The target is the chemotaxis protein CheW.

Target sequence: MIDMTTDDVIERERDRAQSYVVFRLGGEGYALEVMRVQEVLDVLAITEVPGASRCLLGVINLRGHVVPVYDLRIPFGLPVDPKPARAPSVLIVETEAGNDSEVTGLLVDRVSDVLEFAPDEVQPSPQLGLGKTTPFVRGLIRHQDAFLLVLDVDRVFSVLASINGGGV

Starting minibinder sequence: SLLKKIIKKMIEILEEMAKEIYADAKKKGYPKKDIRNLEWDLSAIQDIKKEKDEKMQLIKISIIALRLLKRFPRVAKKFLKRKAQQ

Predicted starting complex, target first:
């Protein structure tokens, strides 16, 4: 018998399409799969860590969890606005490398939306043309006459681990 | 406003669903990582109640709801069907 319930059909359609957190970073639009995002935060006080690399801004205390926060603009070679008009946001992302519930904060300019895109709406990333951001982008999504850069969060963590100077 | 009332209702439903998923996962002995992620979500839902920006509330609600539906589809869908019948 090949009788599927309505719930089974809906679940399969959702598995084919994925939801993305849409955000701004260094004047560009980005997307990251919702399943990689633990939480999005408004501005929190970031505790500076002495001796940390320039990429590691510091830590935040989120309901008893100490979460390191990194500024992706630095490894991406993007401009840093010294006097931003709006306070930034933090994307709390679960690290794939750990089998614990470790999380990392990624500082972004702002979170714009949560949108759904089918797999065929994700175009291949160009091999060149995105500058220092190219190795961290795994796809492009056309949205509202512009492209969203789909972030490869595992590649970001790999690079952050290699350049993280580690302090105190 | 009507949007504030809708968001308040969405948060209540999300919290109720998350609690039901959490109870079921603990009863069935799900991995510690799943239990910790659910506890994180329950705490995050309380912070959504304090958020003043309605668009940000909707974004935060969406992220948790979509993850719960994907990771625990049977319990989440059963909950939502029961809720829709009320």

Every structure and verdict on binding here is predicted from a modeled interface rather than measured.

## Variant 1: R36Q and I63M

In the starting binder, R36 on helix 2 rests against target S101, and I63 on helix 3 against target V21, V37 and V40. Together, R36Q and I63M are predicted to be harmful. The binder shifts pose, leaving Q36 without a steady partner and M63 against target F76 and V137. Methionine may fit the valine patch less well, but neither mutation is isolated.

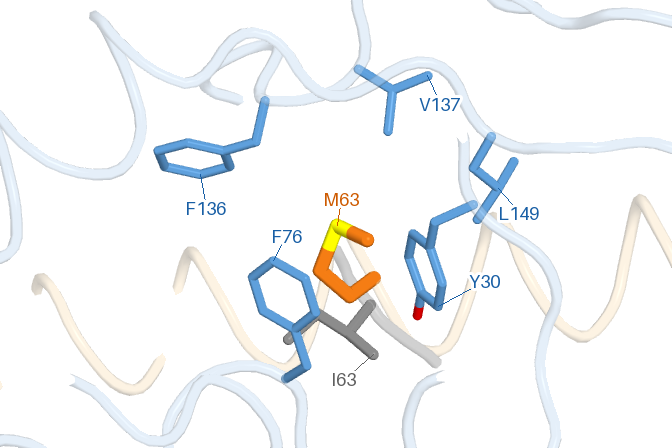
I63M near target Y30, F76, F136, V137 and L149, with the old binder overlaid on the new pose, the old side chain gray, the new orange and target residues blue. These views use one predicted model apiece and draw its polar contacts as dashes; some don't hold up in repeat predictions, and the text doesn't count them.

## Variant 2: R67W

Binder R67, on helix 3, lies against target V34, M35 and Q38 and hydrogen-bonds to the backbone of V37 and Q38. R67W is predicted to be very harmful. No reliable pose emerges, perhaps because rigid tryptophan cannot reproduce arginine's spread of hydrogen bonds.

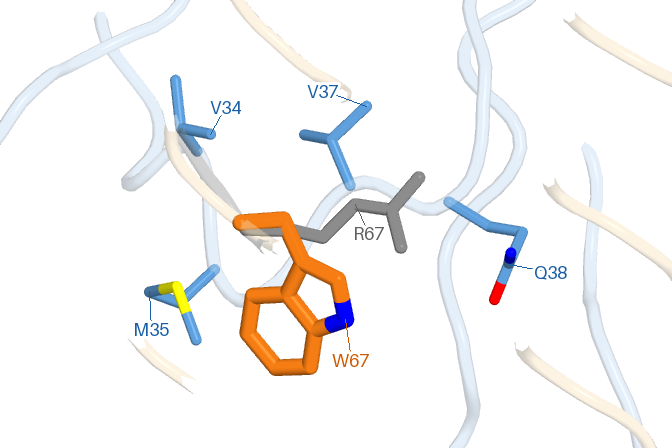
R67W overlaid on the earlier pose, beside target V34, M35, V37 and Q38.

## Variant 3: R67E

R67E reverses the charge of the same backbone-binding arginine. It too is predicted to be severely harmful, and the binder cannot be placed with confidence. Glutamate cannot donate hydrogen bonds to backbone carbonyls, which suggests that both replacements lack the donors this site needs.

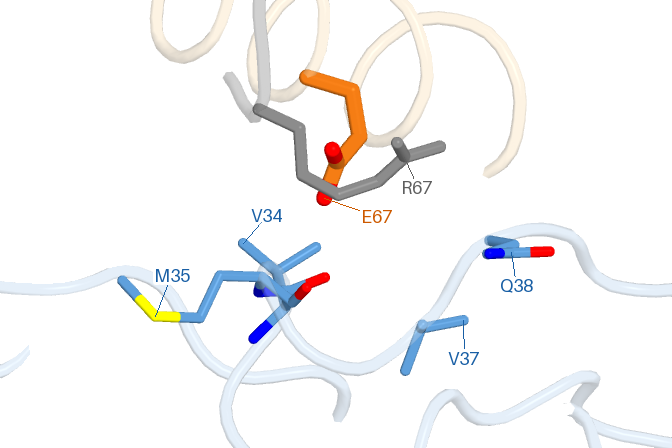
R67E with target V34, M35, V37 and Q38.

## Variant 4: W40N

On binder helix 2, W40 nestles among target Q38, L62, H65, I92 and V103 and hydrogen-bonds to E39. W40N is predicted to be highly harmful, leaving the pose uncertain. Asparagine is probably too small and polar to cover this largely hydrophobic surface.

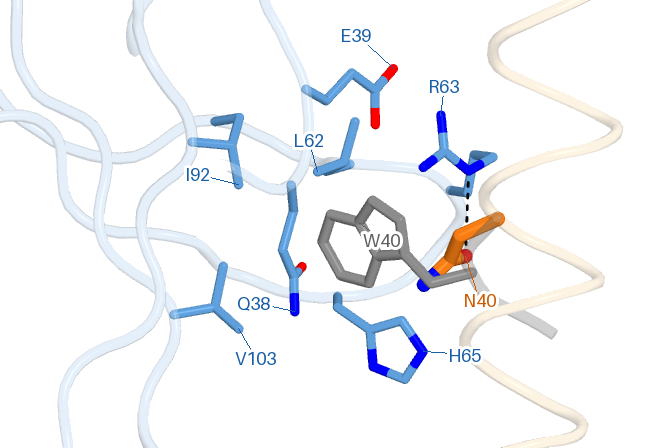
W40N with target Q38, E39, L62, R63, H65, I92 and V103.

## Variant 5: E51L and L69Q

E51L removes a binder loop charge near target D42, while L69Q changes a helix 3 residue with no lasting target contact. The pair is predicted to be helpful and gives the best design so far. Neither new residue holds the target, but binder K60 gains a salt bridge to target E39 and a hydrogen bond to the V40 backbone. Binder K33 also meets target S101, while binder I59 loses target V114. Relief of repulsion from D42 is a plausible cause.

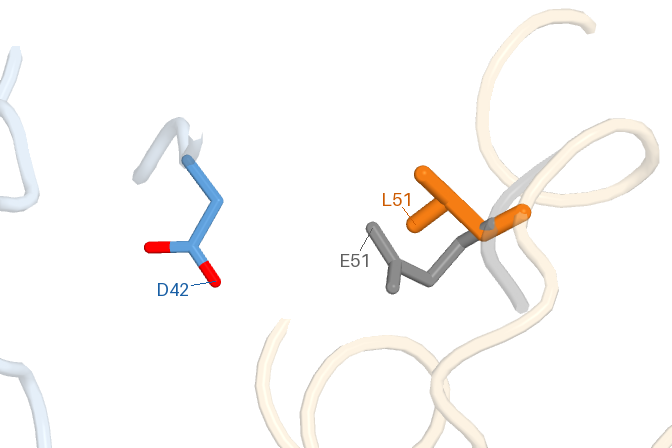
E51L beside target D42.

## Variant 6: W40L and I59Y

W40L shrinks the tryptophan lying against target L62, I92 and V103, and I59Y enlarges a helix 3 residue touching target V111 and D113. This combination is predicted to be very harmful, with no dependable pose. Leucine, like asparagine, may fail to replace the broad ring, although tyrosine could also crowd its site.

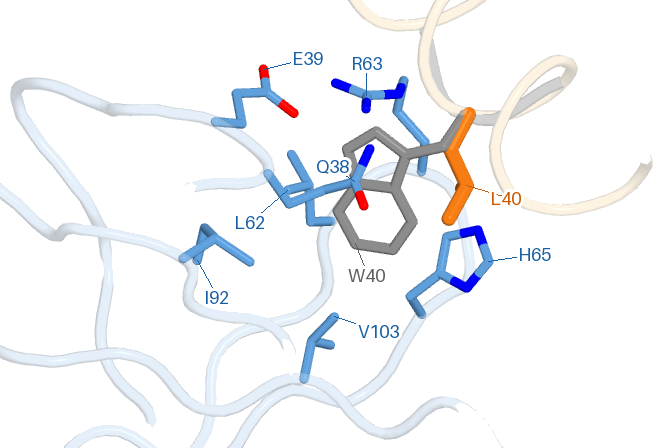
W40L overlaid on the earlier pose, among target Q38, E39, L62, R63, H65, I92 and V103.

## Variant 7: R36K and K60E

R36K keeps the charge of a residue grazing target D100 and S101, whereas K60E reverses that of the lysine bound to target E39 and V40. The variant is predicted to be strongly harmful, and its placement is unresolved. Repulsion from E39 is the likelier explanation, though R36K may contribute.

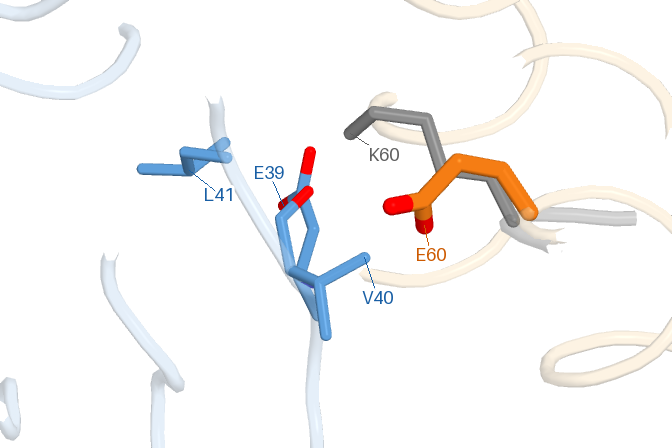
K60E overlaid on the earlier pose, near target E39, V40 and L41.

## Variant 8: Q85A

Q85A shortens a helix 4 residue that has no steady target partner. It is predicted to be harmless, probably because alanine also stays off the interface. The best design so far is unchanged.

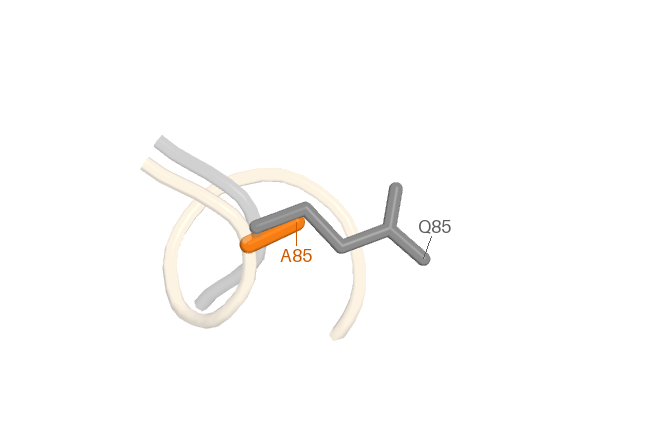
Q85A, with no target residue close enough to draw.

## Variant 9: A44E and L66N

Binder A44 on helix 2 lightly touches target E39 and R63, while L66 on helix 3 brushes target S19, V34 and V114. Combining A44E with L66N is predicted to be very harmful, and no convincing pose results. Glutamate may repel E39, and asparagine may weaken the helix or suit the valines poorly.

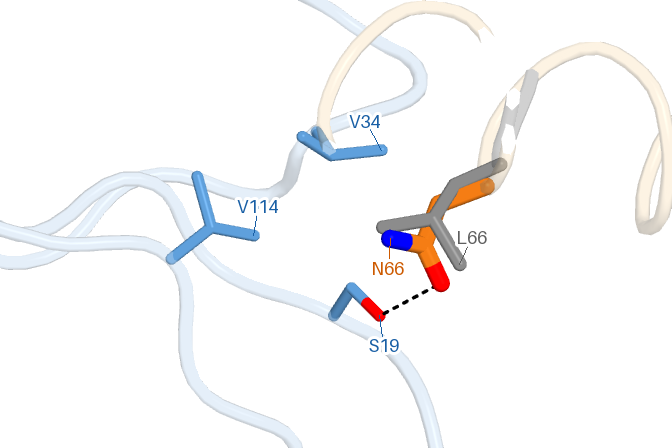
L66N with target S19, V34 and V114.

## Variant 10: D41H and S62A

D41H replaces a helix 2 residue hydrogen-bonded to target Q38, and S62A a helix 3 residue resting on target V114. Predicted to be helpful, both are carried forward. H41 only grazes Q38, which now bonds to binder N37, and A62 stays on V114. Binder R67 packs less against Q38 but gains hydrogen bonds to the target backbone at V34 and M35. Alanine may suit both the helix and the nonpolar valine, though either mutation could be responsible.

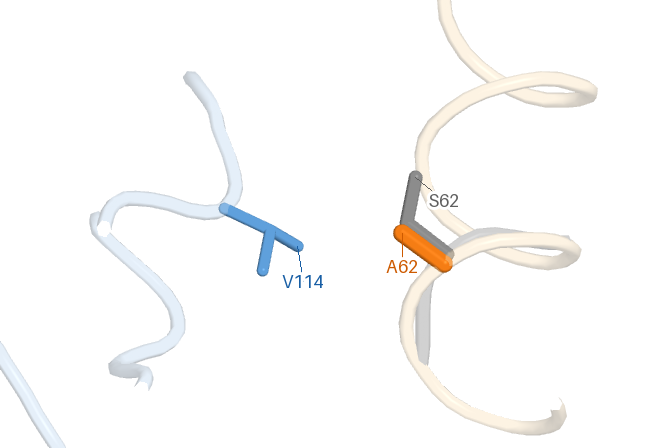
S62A beside target V114.

## Variant 11: A44E and I63L

A44E adds an acid where alanine skims target E39 and R63, and I63L reshapes the side chain seated on target V21, V34, V40 and V114. The result is predicted to be harmful. E44 presses against E39 and R63, while L63 now meets target V34, V37 and E39. Charge repulsion and a poorer fit among the valines may outweigh new hydrogen bonds between binder S43 and target R63.

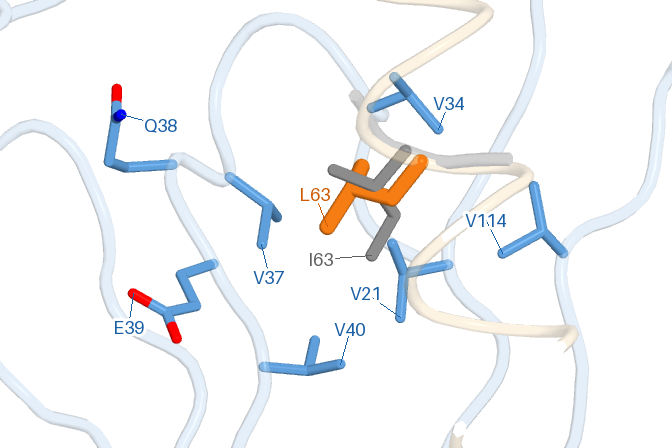
I63L among target V21, V34, V37, Q38, E39, V40 and V114.

## Variant 12: K55E and R67M

On helix 3, K55 hydrogen-bonds to the backbone of target S112. Binder R67 now bonds to target Q38 and the backbone of V34, M35 and V37, and pairs with E94. K55E with R67M is predicted to be severely harmful. E55 scarcely reaches S112, and M67 retains only packing against M35. The lost polar network fits the earlier R67 results, although K55E may share the blame.

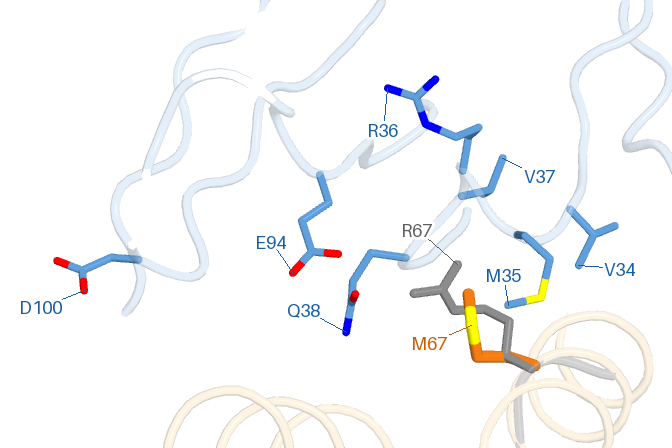
R67M with target V34, M35, R36, V37, Q38, E94 and D100.

## Variant 13: H41D and A44T

H41D restores aspartate where histidine brushes target Q38, and A44T enlarges the alanine beside target E39 and R63. Together they are predicted to be very harmful. D41 bonds to Q38 and T44 to E39 and R63, but binder K60 loses its E39 salt bridge, N37 its bond to Q38, and R67 its bond to target V34. The new hydrogen bonds appear to displace more valuable interactions.

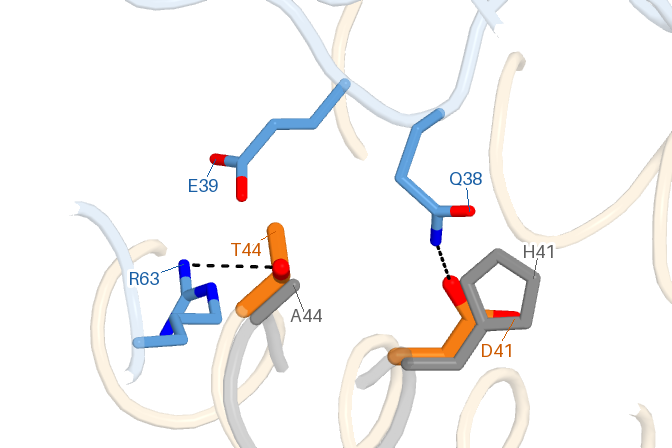
A44T and H41D with target Q38, E39 and R63.

## Variant 14: A44R and I59L

A44R puts a long cation beside target E39 and R63, while I59L alters the branching of a residue lying on target V111, D113 and V114. The pair is predicted to be highly harmful and yields no trustworthy pose. Every larger residue tried at binder position 44 accompanies a setback, suggesting limited room, but none is tested alone.

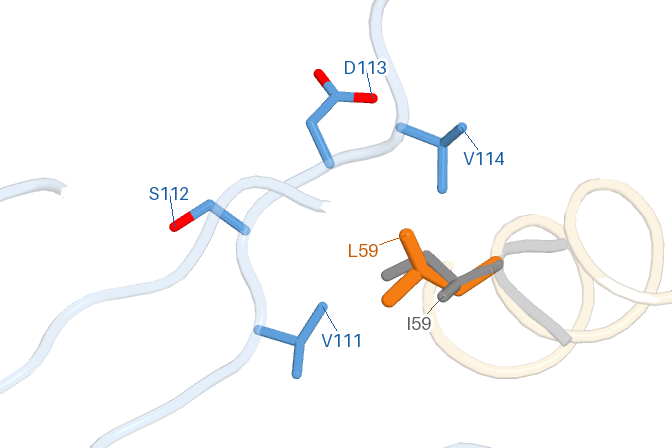
I59L with target V111, S112, D113 and V114.

## Variant 15: Q85A

Q85A is now made in the updated design, where this helix 4 glutamine still lacks a target partner. Again it is predicted to be harmless and is not retained. Alanine forms no lasting contact, consistent with a position outside the interface.

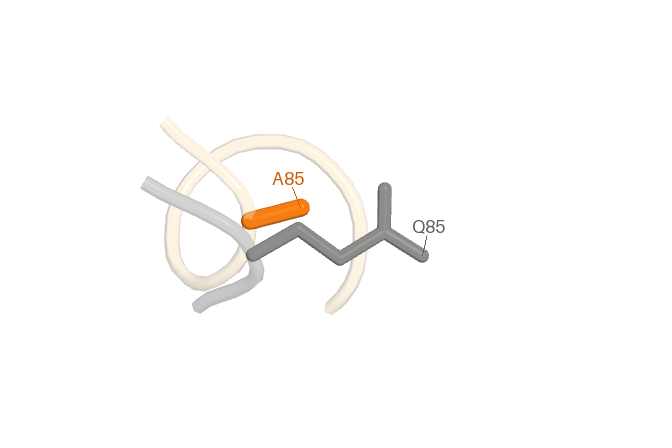
Q85A, with no target residue near enough to show.

## Variant 16: Q69L

Q69L returns leucine to a helix 3 position with no stable target contact. This reversal is predicted to be helpful and becomes the best design so far. Leucine does not engage the target either, so contacts do not explain the gain; it may stabilize the binder's fold. The result also points to E51L as the useful mutation in variant 5.

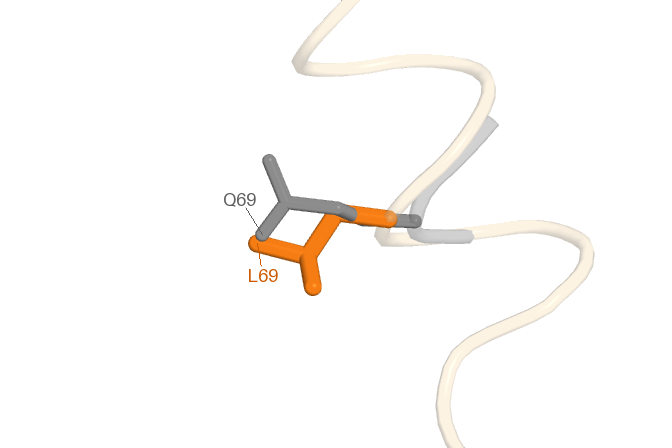
Q69L, with no target residue within drawing range.

## Variant 17: I21V and L66A

I21V trims a helix 1 residue without steady target contacts, and L66A trims one that skims target S19, V34, M35 and V114. The pair is predicted to be harmless but is not adopted. V21 of the binder stays uninvolved, A66 still grazes S19 and V34, and binder N37 loses its bond to target Q38. Leucine's bulk seems dispensable here.

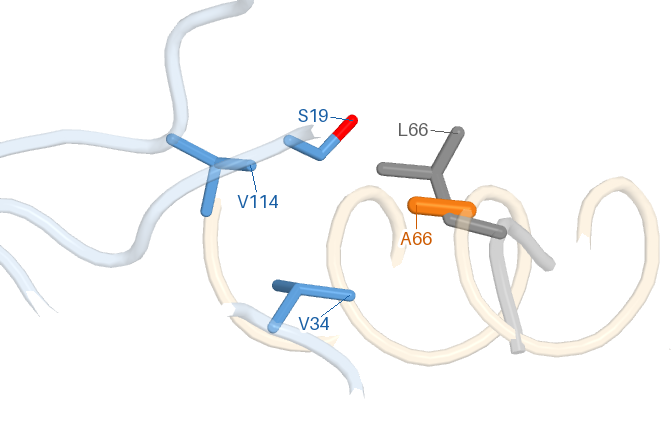
L66A with target S19, V34 and V114.

## Variant 18: S43K and R71K

Binder S43 on helix 2 touches target R63, and R71 on helix 3 touches target M35. S43K and R71K together are predicted to be harmless, leaving the best design so far in place. Both lysines preserve those contacts, and K71 adds a salt bridge to target E94. That bridge may be worth little, or be offset by positive charge near R63.

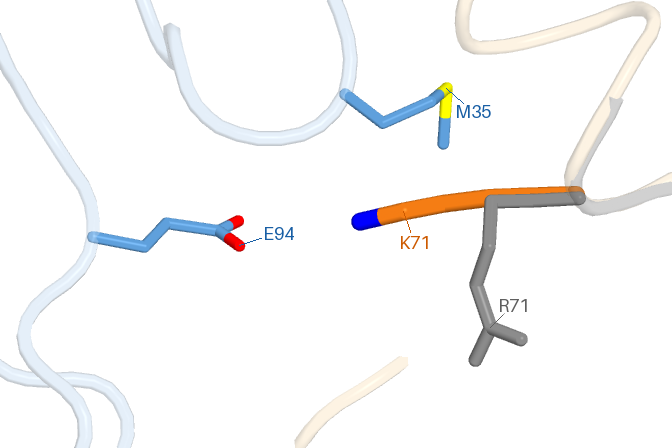
R71K with target M35 and E94.

## What the predictions favor

The best design overall is variant 16, which carries D41H, E51L and S62A and is predicted to be far better than the start, with a confidently modeled interface.

Final sequence: SLLKKIIKKMIEILEEMAKEIYADAKKKGYPKKDIRNLEWHLSAIQDIKKLKDEKMQLIKIAIIALRLLKRFPRVAKKFLKRKAQQ

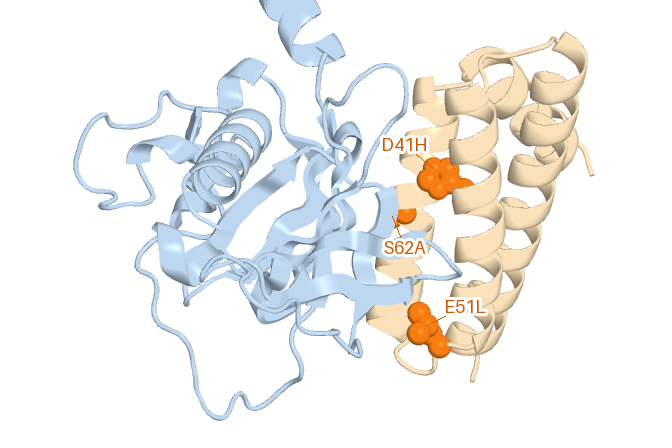
The final complex, with the target pale blue, the binder pale orange and side chains that differ from the start as orange spheres.

The predictions favor an interface carried by binder helices 2 and 3. The clearest requirements are a broad aromatic side chain at position 40, covering target L62, I92 and V103, and arginine at 67, donating hydrogen bonds to the target backbone and pairing with E94. Paired mutations more tentatively support lysine at 60 opposite target E39, isoleucines at 59 and 63 on the target's valines, and small side chains at 44 and 62. Histidine at 41 is favored together with alanine at 62, and leucine is preferred to glutamine at 69. Binder positions 21, 43, 66, 71 and 85 tolerate some change.

The predictions disfavor shrinking W40, replacing R67, enlarging A44, and placing acids at binder positions 44, 51 or 60, near target E39 and D42. An added hydrogen bond or salt bridge does not by itself predict a better binder, especially when it disturbs the existing network.